Researcher: The target is a bacterial HNH nuclease domain-containing protein, with this sequence: MKLEDLLHFETDDSCAICGNRGINILTIHHIDGDHNNNVYDNTILLCHNCHHKYHQNRGLSLDDIKKRKENLIRKTLTQYGINAMKIACRNDFGVVAMPFLLFHLLDYGYMSKEENQMGYGEQNDATARFAITCSGKELIEKWF

The starting minibinder is: SFEEKLKKFNEMHDKIAKKLEAFAKKVAKGEASEKEAEEIFKDLKKLLKDLGKAASPDHPGELFEMLEKINELFDKLGQLKKILAAQ

Modelled complex:
Amino acid sequence: MKLEDLLHFETDDSCAICGNRGINILTIHHIDGDHNNNVYDNTILLCHNCHHKYHQNRGLSLDDIKKRKENLIRKTLTQYGINAMKIACRNDFGVVAMPFLLFHLLDYGYMSKEENQMGYGEQNDATARFAITCSGKELIEKWF
Amino acid sequence: SFEEKLKKFNEMHDKIAKKLEAFAKKVAKGEASEKEAEEIFKDLKKLLKDLGKAASPDHPGELFEMLEKINELFDKLGQLKKILAAQ
Repeated sequence: MKLEDLLHFETDDSCAICGNRGINILTIHHIDGDHNNNVYDNTILLCHNCHHKYHQNRGLSLDDIKKRKENLIRKTLTQYGINAMKIACRNDFGVVAMPFLLFHLLDYGYMSKEENQMGYGEQNDATARFAITCSGKELIEKWF
Repeated sequence: SFEEKLKKFNEMHDKIAKKLEAFAKKVAKGEASEKEAEEIFKDLKKLLKDLGKAASPDHPGELFEMLEKINELFDKLGQLKKILAAQ
């Protein structure tokens, strides 16, 4: 999925700070200030008013934005998803889950759905094995 | 039946959990080997096969519980393997 789609999904098409809606008034703000760092956890959707408040030091600090993004990441990835990623950081096998609980992590690029392991006999669609990606490991290290 | 498959899964899970507890004590004493870790990993793969046979969309609550149980064992083994490798 494109970064813009992930950010709009995360906030239901609204400003992450004030909740103001409308595609024409929303911009992608880079939290570290590097406009080349176009990754989900370095970006946040802001309306022009909140973006202006931030750059003018008028009641919206960098720390406020970072705290809000952490809360958004927790909501968007879910606690189940974050816990699955943490387990998969601690073992190379990954986790086994019902796919619908972790499919959103594939869209964000933090986990991958793996085929049956060697020696895994029967296929069924109720479960799948999921492994963490390099990006997923970096996310856990940075935020959790 | 599902109940028979669930009982088999839980019995195997409990056996592996006991092996893992004993292994954890050996790791704490510096007496564990990588061979022992590999044997437990093979047991966990067999338990995963039992989960696959028992898994049913008609029993989502029990499936969730089985998945939590097996992931806990994989996680514990992973943590212990990291400690062992650092020894």

Modeller: Every structure and outcome here comes from computational prediction, and none has been confirmed by experiment.

Researcher: Take the starting binder as the template. Would its L67M variant be predicted to bind the target less well?

Modeller: Yes, less well. L67, in the binder's third helix, rests against the target's V96, A97 and T127. With methionine there, the complex cannot be modelled reliably. Both side chains are hydrophobic, so the likely difference is shape: compact, branched leucine may fit this surface better than a longer, flexible chain.

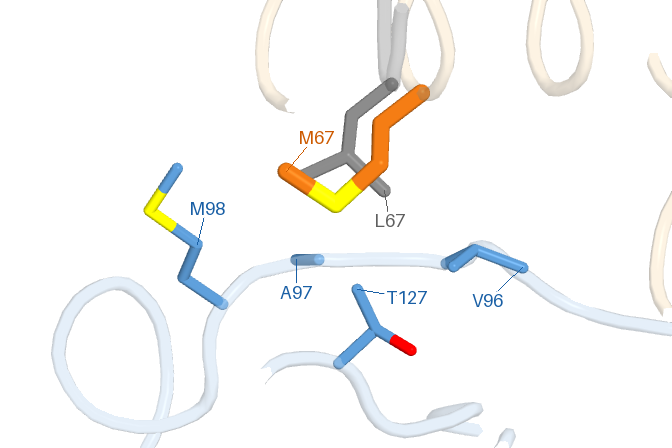
L67M beside target V96, A97, M98 and T127, with the old side chain in gray, the new one in orange and target residues in blue. Here and below, any dashes link polar atoms that lie close in one sampled model; some don't hold up in repeat predictions, and the text doesn't count them.

Researcher: With K53H, is predicted binding tightened or loosened?

Modeller: Loosened a great deal, by the look of it. K53, in the binder's second helix, has no consistent partner on the target, yet the histidine design has no dependable binding position. Histidine is shorter and mostly uncharged, but no lost contact accounts for the result.

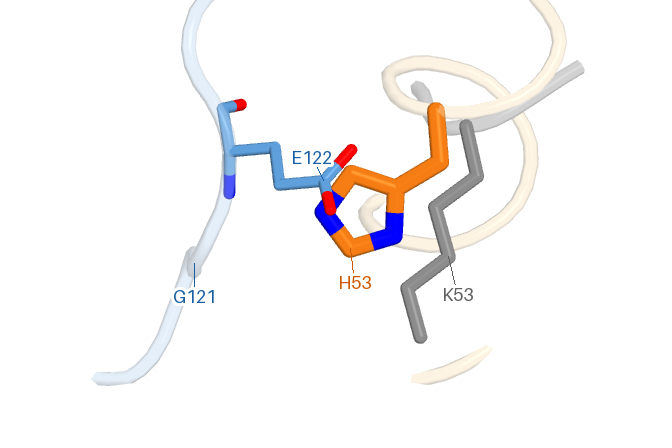
K53H near target G121 and E122, with the variant laid onto the template's pose.

Researcher: Does N71E do anything to modelled binding?

Modeller: Yes, it weakens it. N71, in the binder's third helix, lies against target V95 and hydrogen-bonds to the backbone of V96. With glutamate, the binder's placement becomes uncertain. Asparagine's amide can both donate and accept hydrogen bonds, whereas glutamate is longer, charged and normally only accepts, so it probably suits this strand poorly.

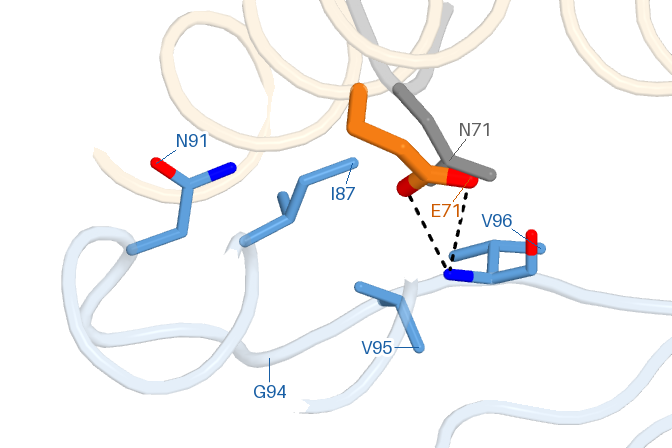
N71E with target I87, N91, G94, V95 and V96.

Researcher: Would K53R be a gain or a loss for predicted binding?

Modeller: A loss, though a smaller one than K53H. Arginine keeps the positive charge, but again no trustworthy complex emerges. Charge alone therefore seems insufficient at binder position 53, and the contacts leave the preference for lysine unexplained.

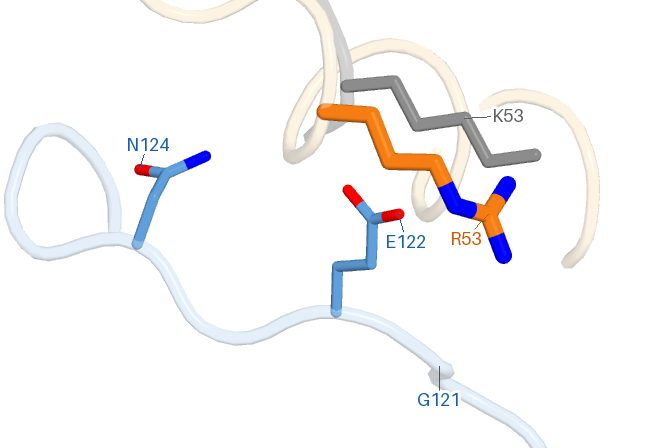
K53R near target G121, E122 and N124, with the variant superposed on the template's pose.

Researcher: True or false: N71T would boost the binder's computed affinity.

Modeller: False; computed affinity drops sharply, and the binding arrangement is unresolved. Threonine is polar, but its hydroxyl sits close to the helix and may fall short of the target's V96 backbone, which asparagine reaches. Its branching next to the backbone is also less comfortable in a helix.

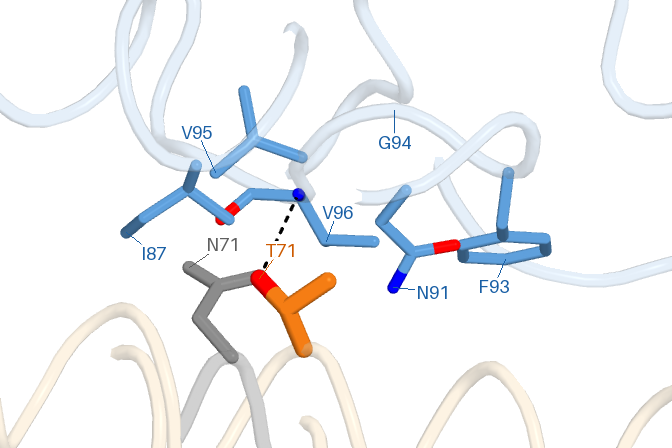
N71T among target I87, N91, F93, G94, V95 and V96.

Researcher: Is it correct to say that A55S outperforms the template in predicted binding?

Modeller: Incorrect; the two are on par. A55, in the loop between the binder's second and third helices, only grazes target N124, A126 and T127, and serine makes no lasting contact. Those glancing touches apparently contribute little. The template keeps alanine.

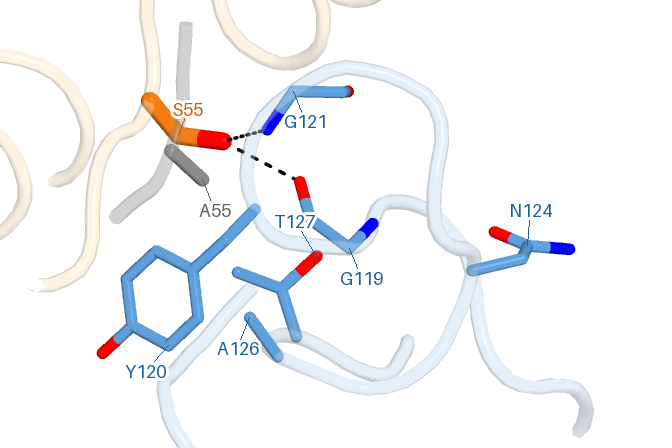
A55S near target G119, Y120, G121, N124, A126 and T127.

Researcher: Would the L63F design be expected to bind less well than the template?

Modeller: Yes, far less well. L63, early in the binder's third helix, nestles against target M98 and T127. The phenylalanine design cannot be placed with any certainty. The substitution keeps the site hydrophobic, but a broad, rigid ring may be too bulky for the space leucine occupies.

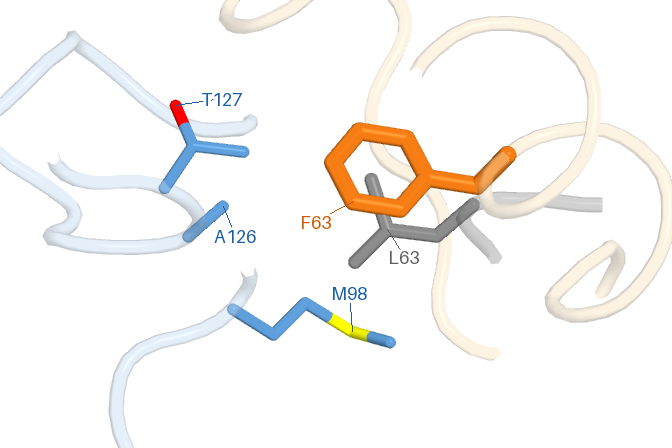
L63F beside target M98, A126 and T127.

Researcher: Does F74W tighten or loosen binding in the prediction?

Modeller: It appears to loosen it. F74, in the binder's third helix, meets F93, an aromatic residue on a target loop. Tryptophan offers more ring surface, but yields no reliable complex. My inference is that there is too little room for it beside F93.

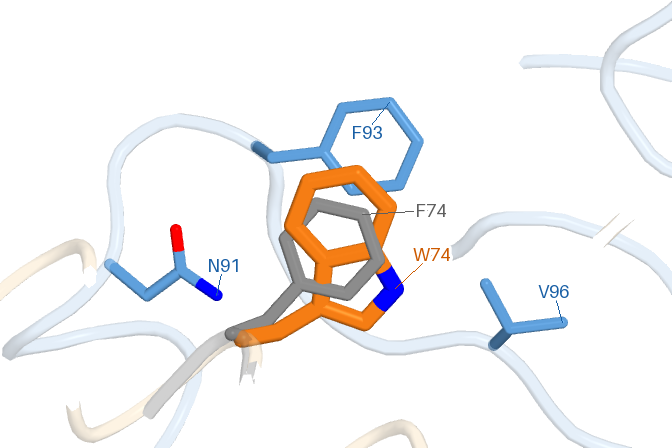
F74W with target N91, F93 and V96.

Researcher: Does S56N have any effect on predicted binding?

Modeller: Yes, it strengthens it. Position 56 is in the binder loop leading into the third helix, and neither serine nor asparagine keeps a regular contact with the target. Asparagine often suits turns and might help shape the loop, but the contacts offer no explanation. The S56N design becomes the template.

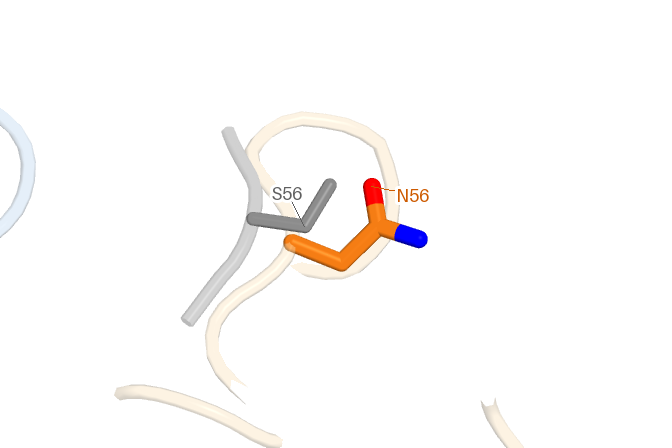
S56N, with no target residue close enough to be drawn.

Researcher: On that template, is L63S a predicted gain or loss?

Modeller: A large loss. The binder's leucine covers target M98 and T127, and with serine there is no convincing bound arrangement. Small, polar serine probably leaves that surface uncovered. Taken with L63F, this suggests that position 63 needs a hydrophobic side chain of about leucine's size.

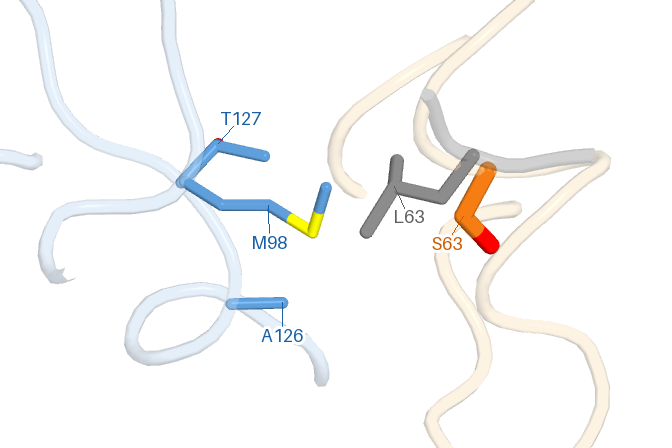
L63S beside target M98, A126 and T127, with the variant laid onto the template's pose.

Researcher: True or false: P57A would raise the expected affinity.

Modeller: False; expected affinity goes down. P57, in the same binder loop, has no persistent target contact in this template. With alanine the binder shifts on the target, and the new residue just brushes the target's Q79. Proline restricts the backbone, so it may help hold the loop and adjoining helices in register.

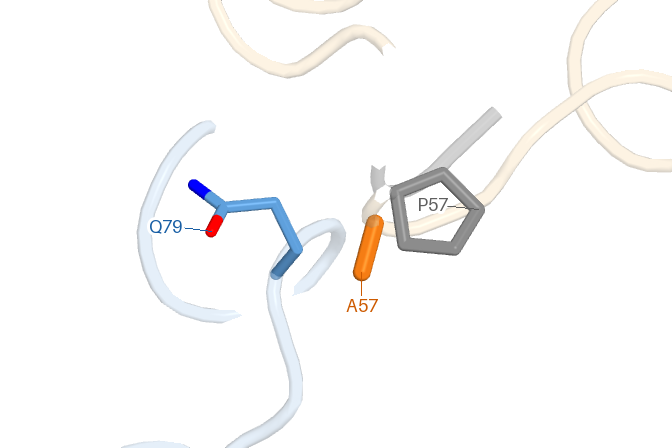
P57A near target Q79, with the old binder laid onto the new pose.

Researcher: Would it be correct to say that L48P beats the template in modelled binding?

Modeller: No, they perform about equally. L48, in the binder's second helix, touches target F93, V96 and M118. Proline keeps V96 and picks up Q117, while the binder's K45 now reaches F93 and its I70 reaches V96. These new contacts may offset the lost ones. Proline usually disrupts helices, so I would treat this tolerance cautiously. Leucine stays.

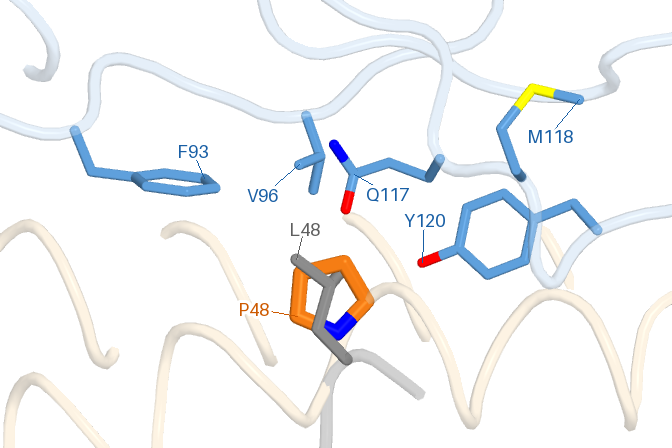
L48P with target F93, V96, Q117, M118 and Y120.

Researcher: Would F74I leave the binder predicted to bind less well than the template?

Modeller: No, it is predicted to bind better. Isoleucine sits against target F93 just as phenylalanine does, so the partner is unchanged. Since the larger tryptophan fares worse, a plausible reading is that this site favors a compact hydrophobic group over a ring. F74I joins S56N in the template.

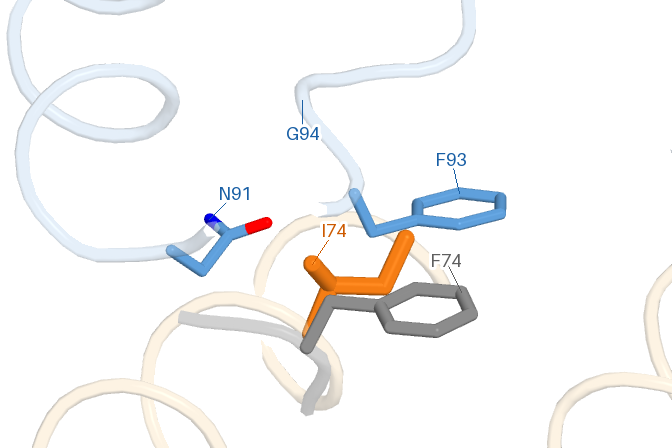
F74I beside target N91, F93 and G94.

Researcher: With L67M on this template, is computed binding tightened or loosened?

Modeller: Greatly loosened, it seems. Methionine keeps target A97 and T127 but trades V96 for M98, and the binder shifts. Its L44 gains F93, and its N71 now lies against V96 instead of V95. Meanwhile binder F64 loses target Y80, and binder Q79 loses target R90. Leucine at 67 seems to seat the third helix so that contacts on either side can form.

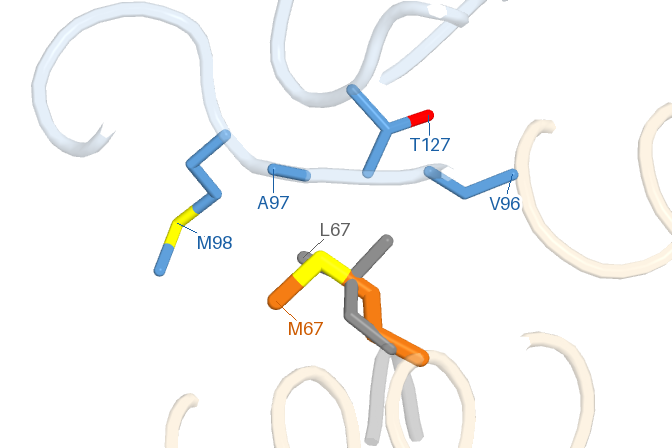
L67M against target V96, A97, M98 and T127.

Researcher: Does N71S change predicted binding at all?

Modeller: Yes, it weakens it severely, leaving no credible placement for the binder. Like threonine, serine is probably too short to reproduce asparagine's contact with target V95 and its hydrogen bond to V96. With glutamate also faring worse, the site appears to need a particular reach and bonding pattern beyond simple polarity.

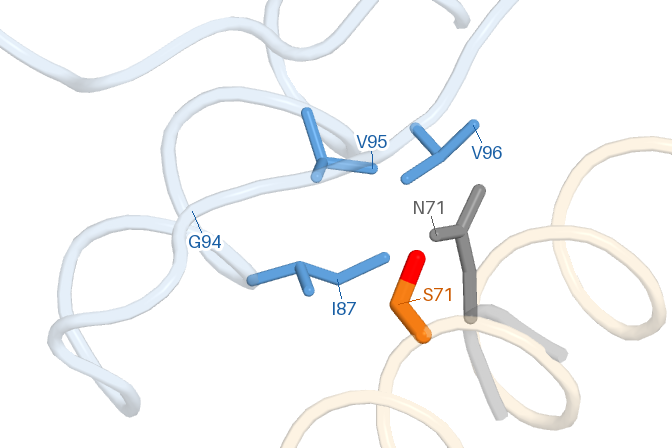
N71S near target I87, G94, V95 and V96.

Researcher: Is F41Y a gain or a loss in the predictions?

Modeller: A loss. F41, in the binder's second helix, leans on target F93, whereas tyrosine only skims F93 and N91. The added hydroxyl may be hard to accommodate in this hydrophobic cluster, drawing the ring out of close contact.

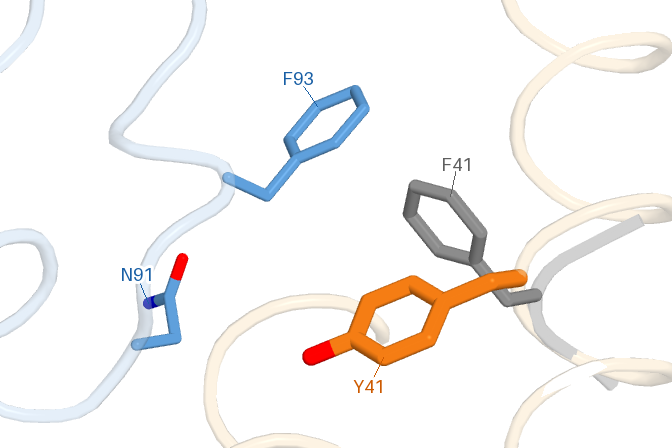
F41Y with target N91 and F93.

Researcher: True or false: I70F would improve modelled affinity.

Modeller: True, modelled affinity goes up. In this template I70, in the binder's third helix, touches only V96 on the target. Phenylalanine keeps that contact and extends to F93. The ring probably fills the space between the two and buries more hydrophobic surface. I70F is carried forward with S56N and F74I.

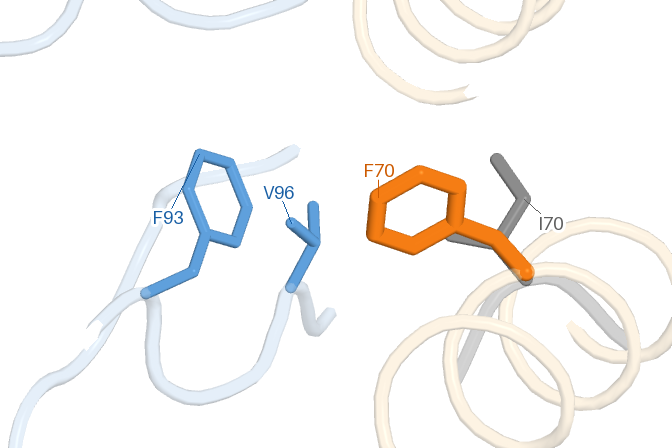
I70F beside target F93 and V96.

Researcher: Is it correct that I74G outperforms this template in predicted binding?

Modeller: Incorrect; it underperforms. The binder's isoleucine contacts target F93, while glycine only grazes N91. Binder L44 and K45 now meet F93, and binder K81 forms a salt bridge with target D92, but these do not make up the difference. Glycine probably leaves a gap and makes the helix more flexible, so trimming position 74 can go too far.

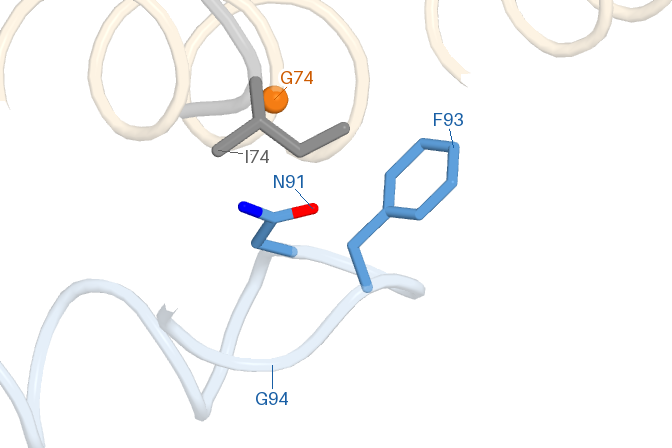
I74G near target N91, F93 and G94.

Researcher: Would I74F, restoring the starting residue, be expected to bind less well than the template?

Modeller: Yes, much less well. Phenylalanine touches target N91 as well as F93, but the binder's F70 loses F93 and its N71 loses V95. Positions 70 and 74 are one helical turn apart, so two rings there probably compete for room around F93. The extra contact seems to come at its neighbors' expense, and isoleucine stays.

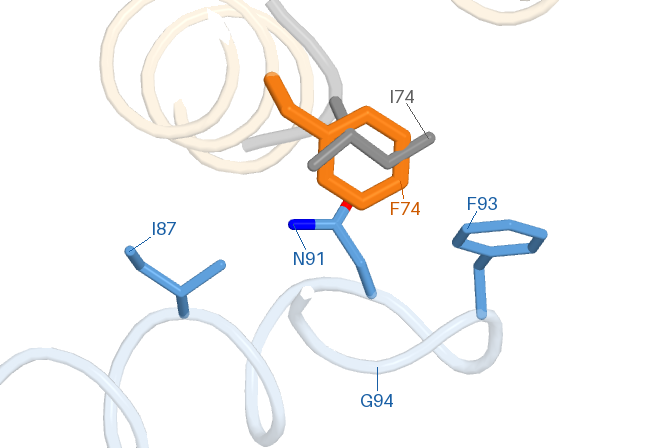
I74F among target I87, N91, F93 and G94.

Researcher: Which design comes out best overall?

Modeller: S56N/I70F/F74I, which has a confidently modelled interface and is predicted to bind far better than the starting binder. Its sequence is: SFEEKLKKFNEMHDKIAKKLEAFAKKVAKGEASEKEAEEIFKDLKKLLKDLGKAANPDHPGELFEMLEKFNELIDKLGQLKKILAAQ

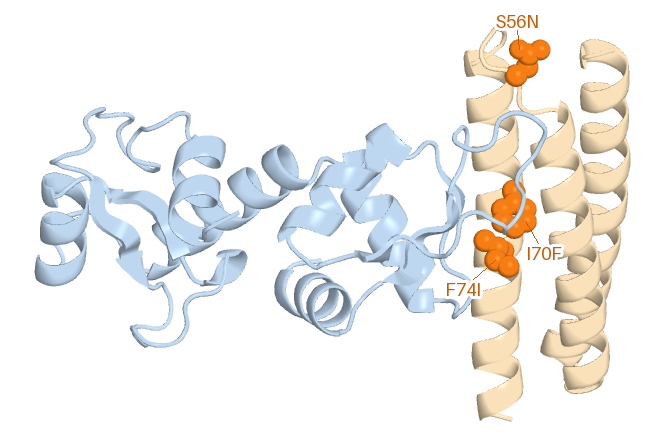
The whole final complex, with the target in pale blue, the binder in pale orange and the side chains that differ from the start as orange spheres.

Researcher: What does this target want from a binder?

Modeller: The predictions favor a closely fitted hydrophobic face, supplied mostly by the binder's third helix. Around the target's F93, they favor phenylalanine at binder positions 41 and 70 and the smaller isoleucine at 74. F70 and L48 each span target F93 and V96. Further along, they favor leucine at 67 against target V96, A97 and T127, and leucine at 63 against M98 and T127.

The favored polar anchor is the binder's N71, hydrogen-bonded to the target's V96 backbone. Binder F64 also meets target Y80, M98 and L101, while binder D75 touches I87 and forms a salt bridge with R90, which binder Q79 contacts too. Those three binder positions are never varied, so their preferences remain open.

In and near the binder's loop, the predictions favor K53, N56 and P57, for reasons the contacts do not settle, although P57 does touch target Q123 in the final design.

They disfavor a ring or glycine at 74, tyrosine at 41, methionine at 67, phenylalanine or serine at 63, and glutamate, threonine or serine at 71. Across this interface, the predictions favor side chains that fill the available space while leaving their neighbors' contacts intact.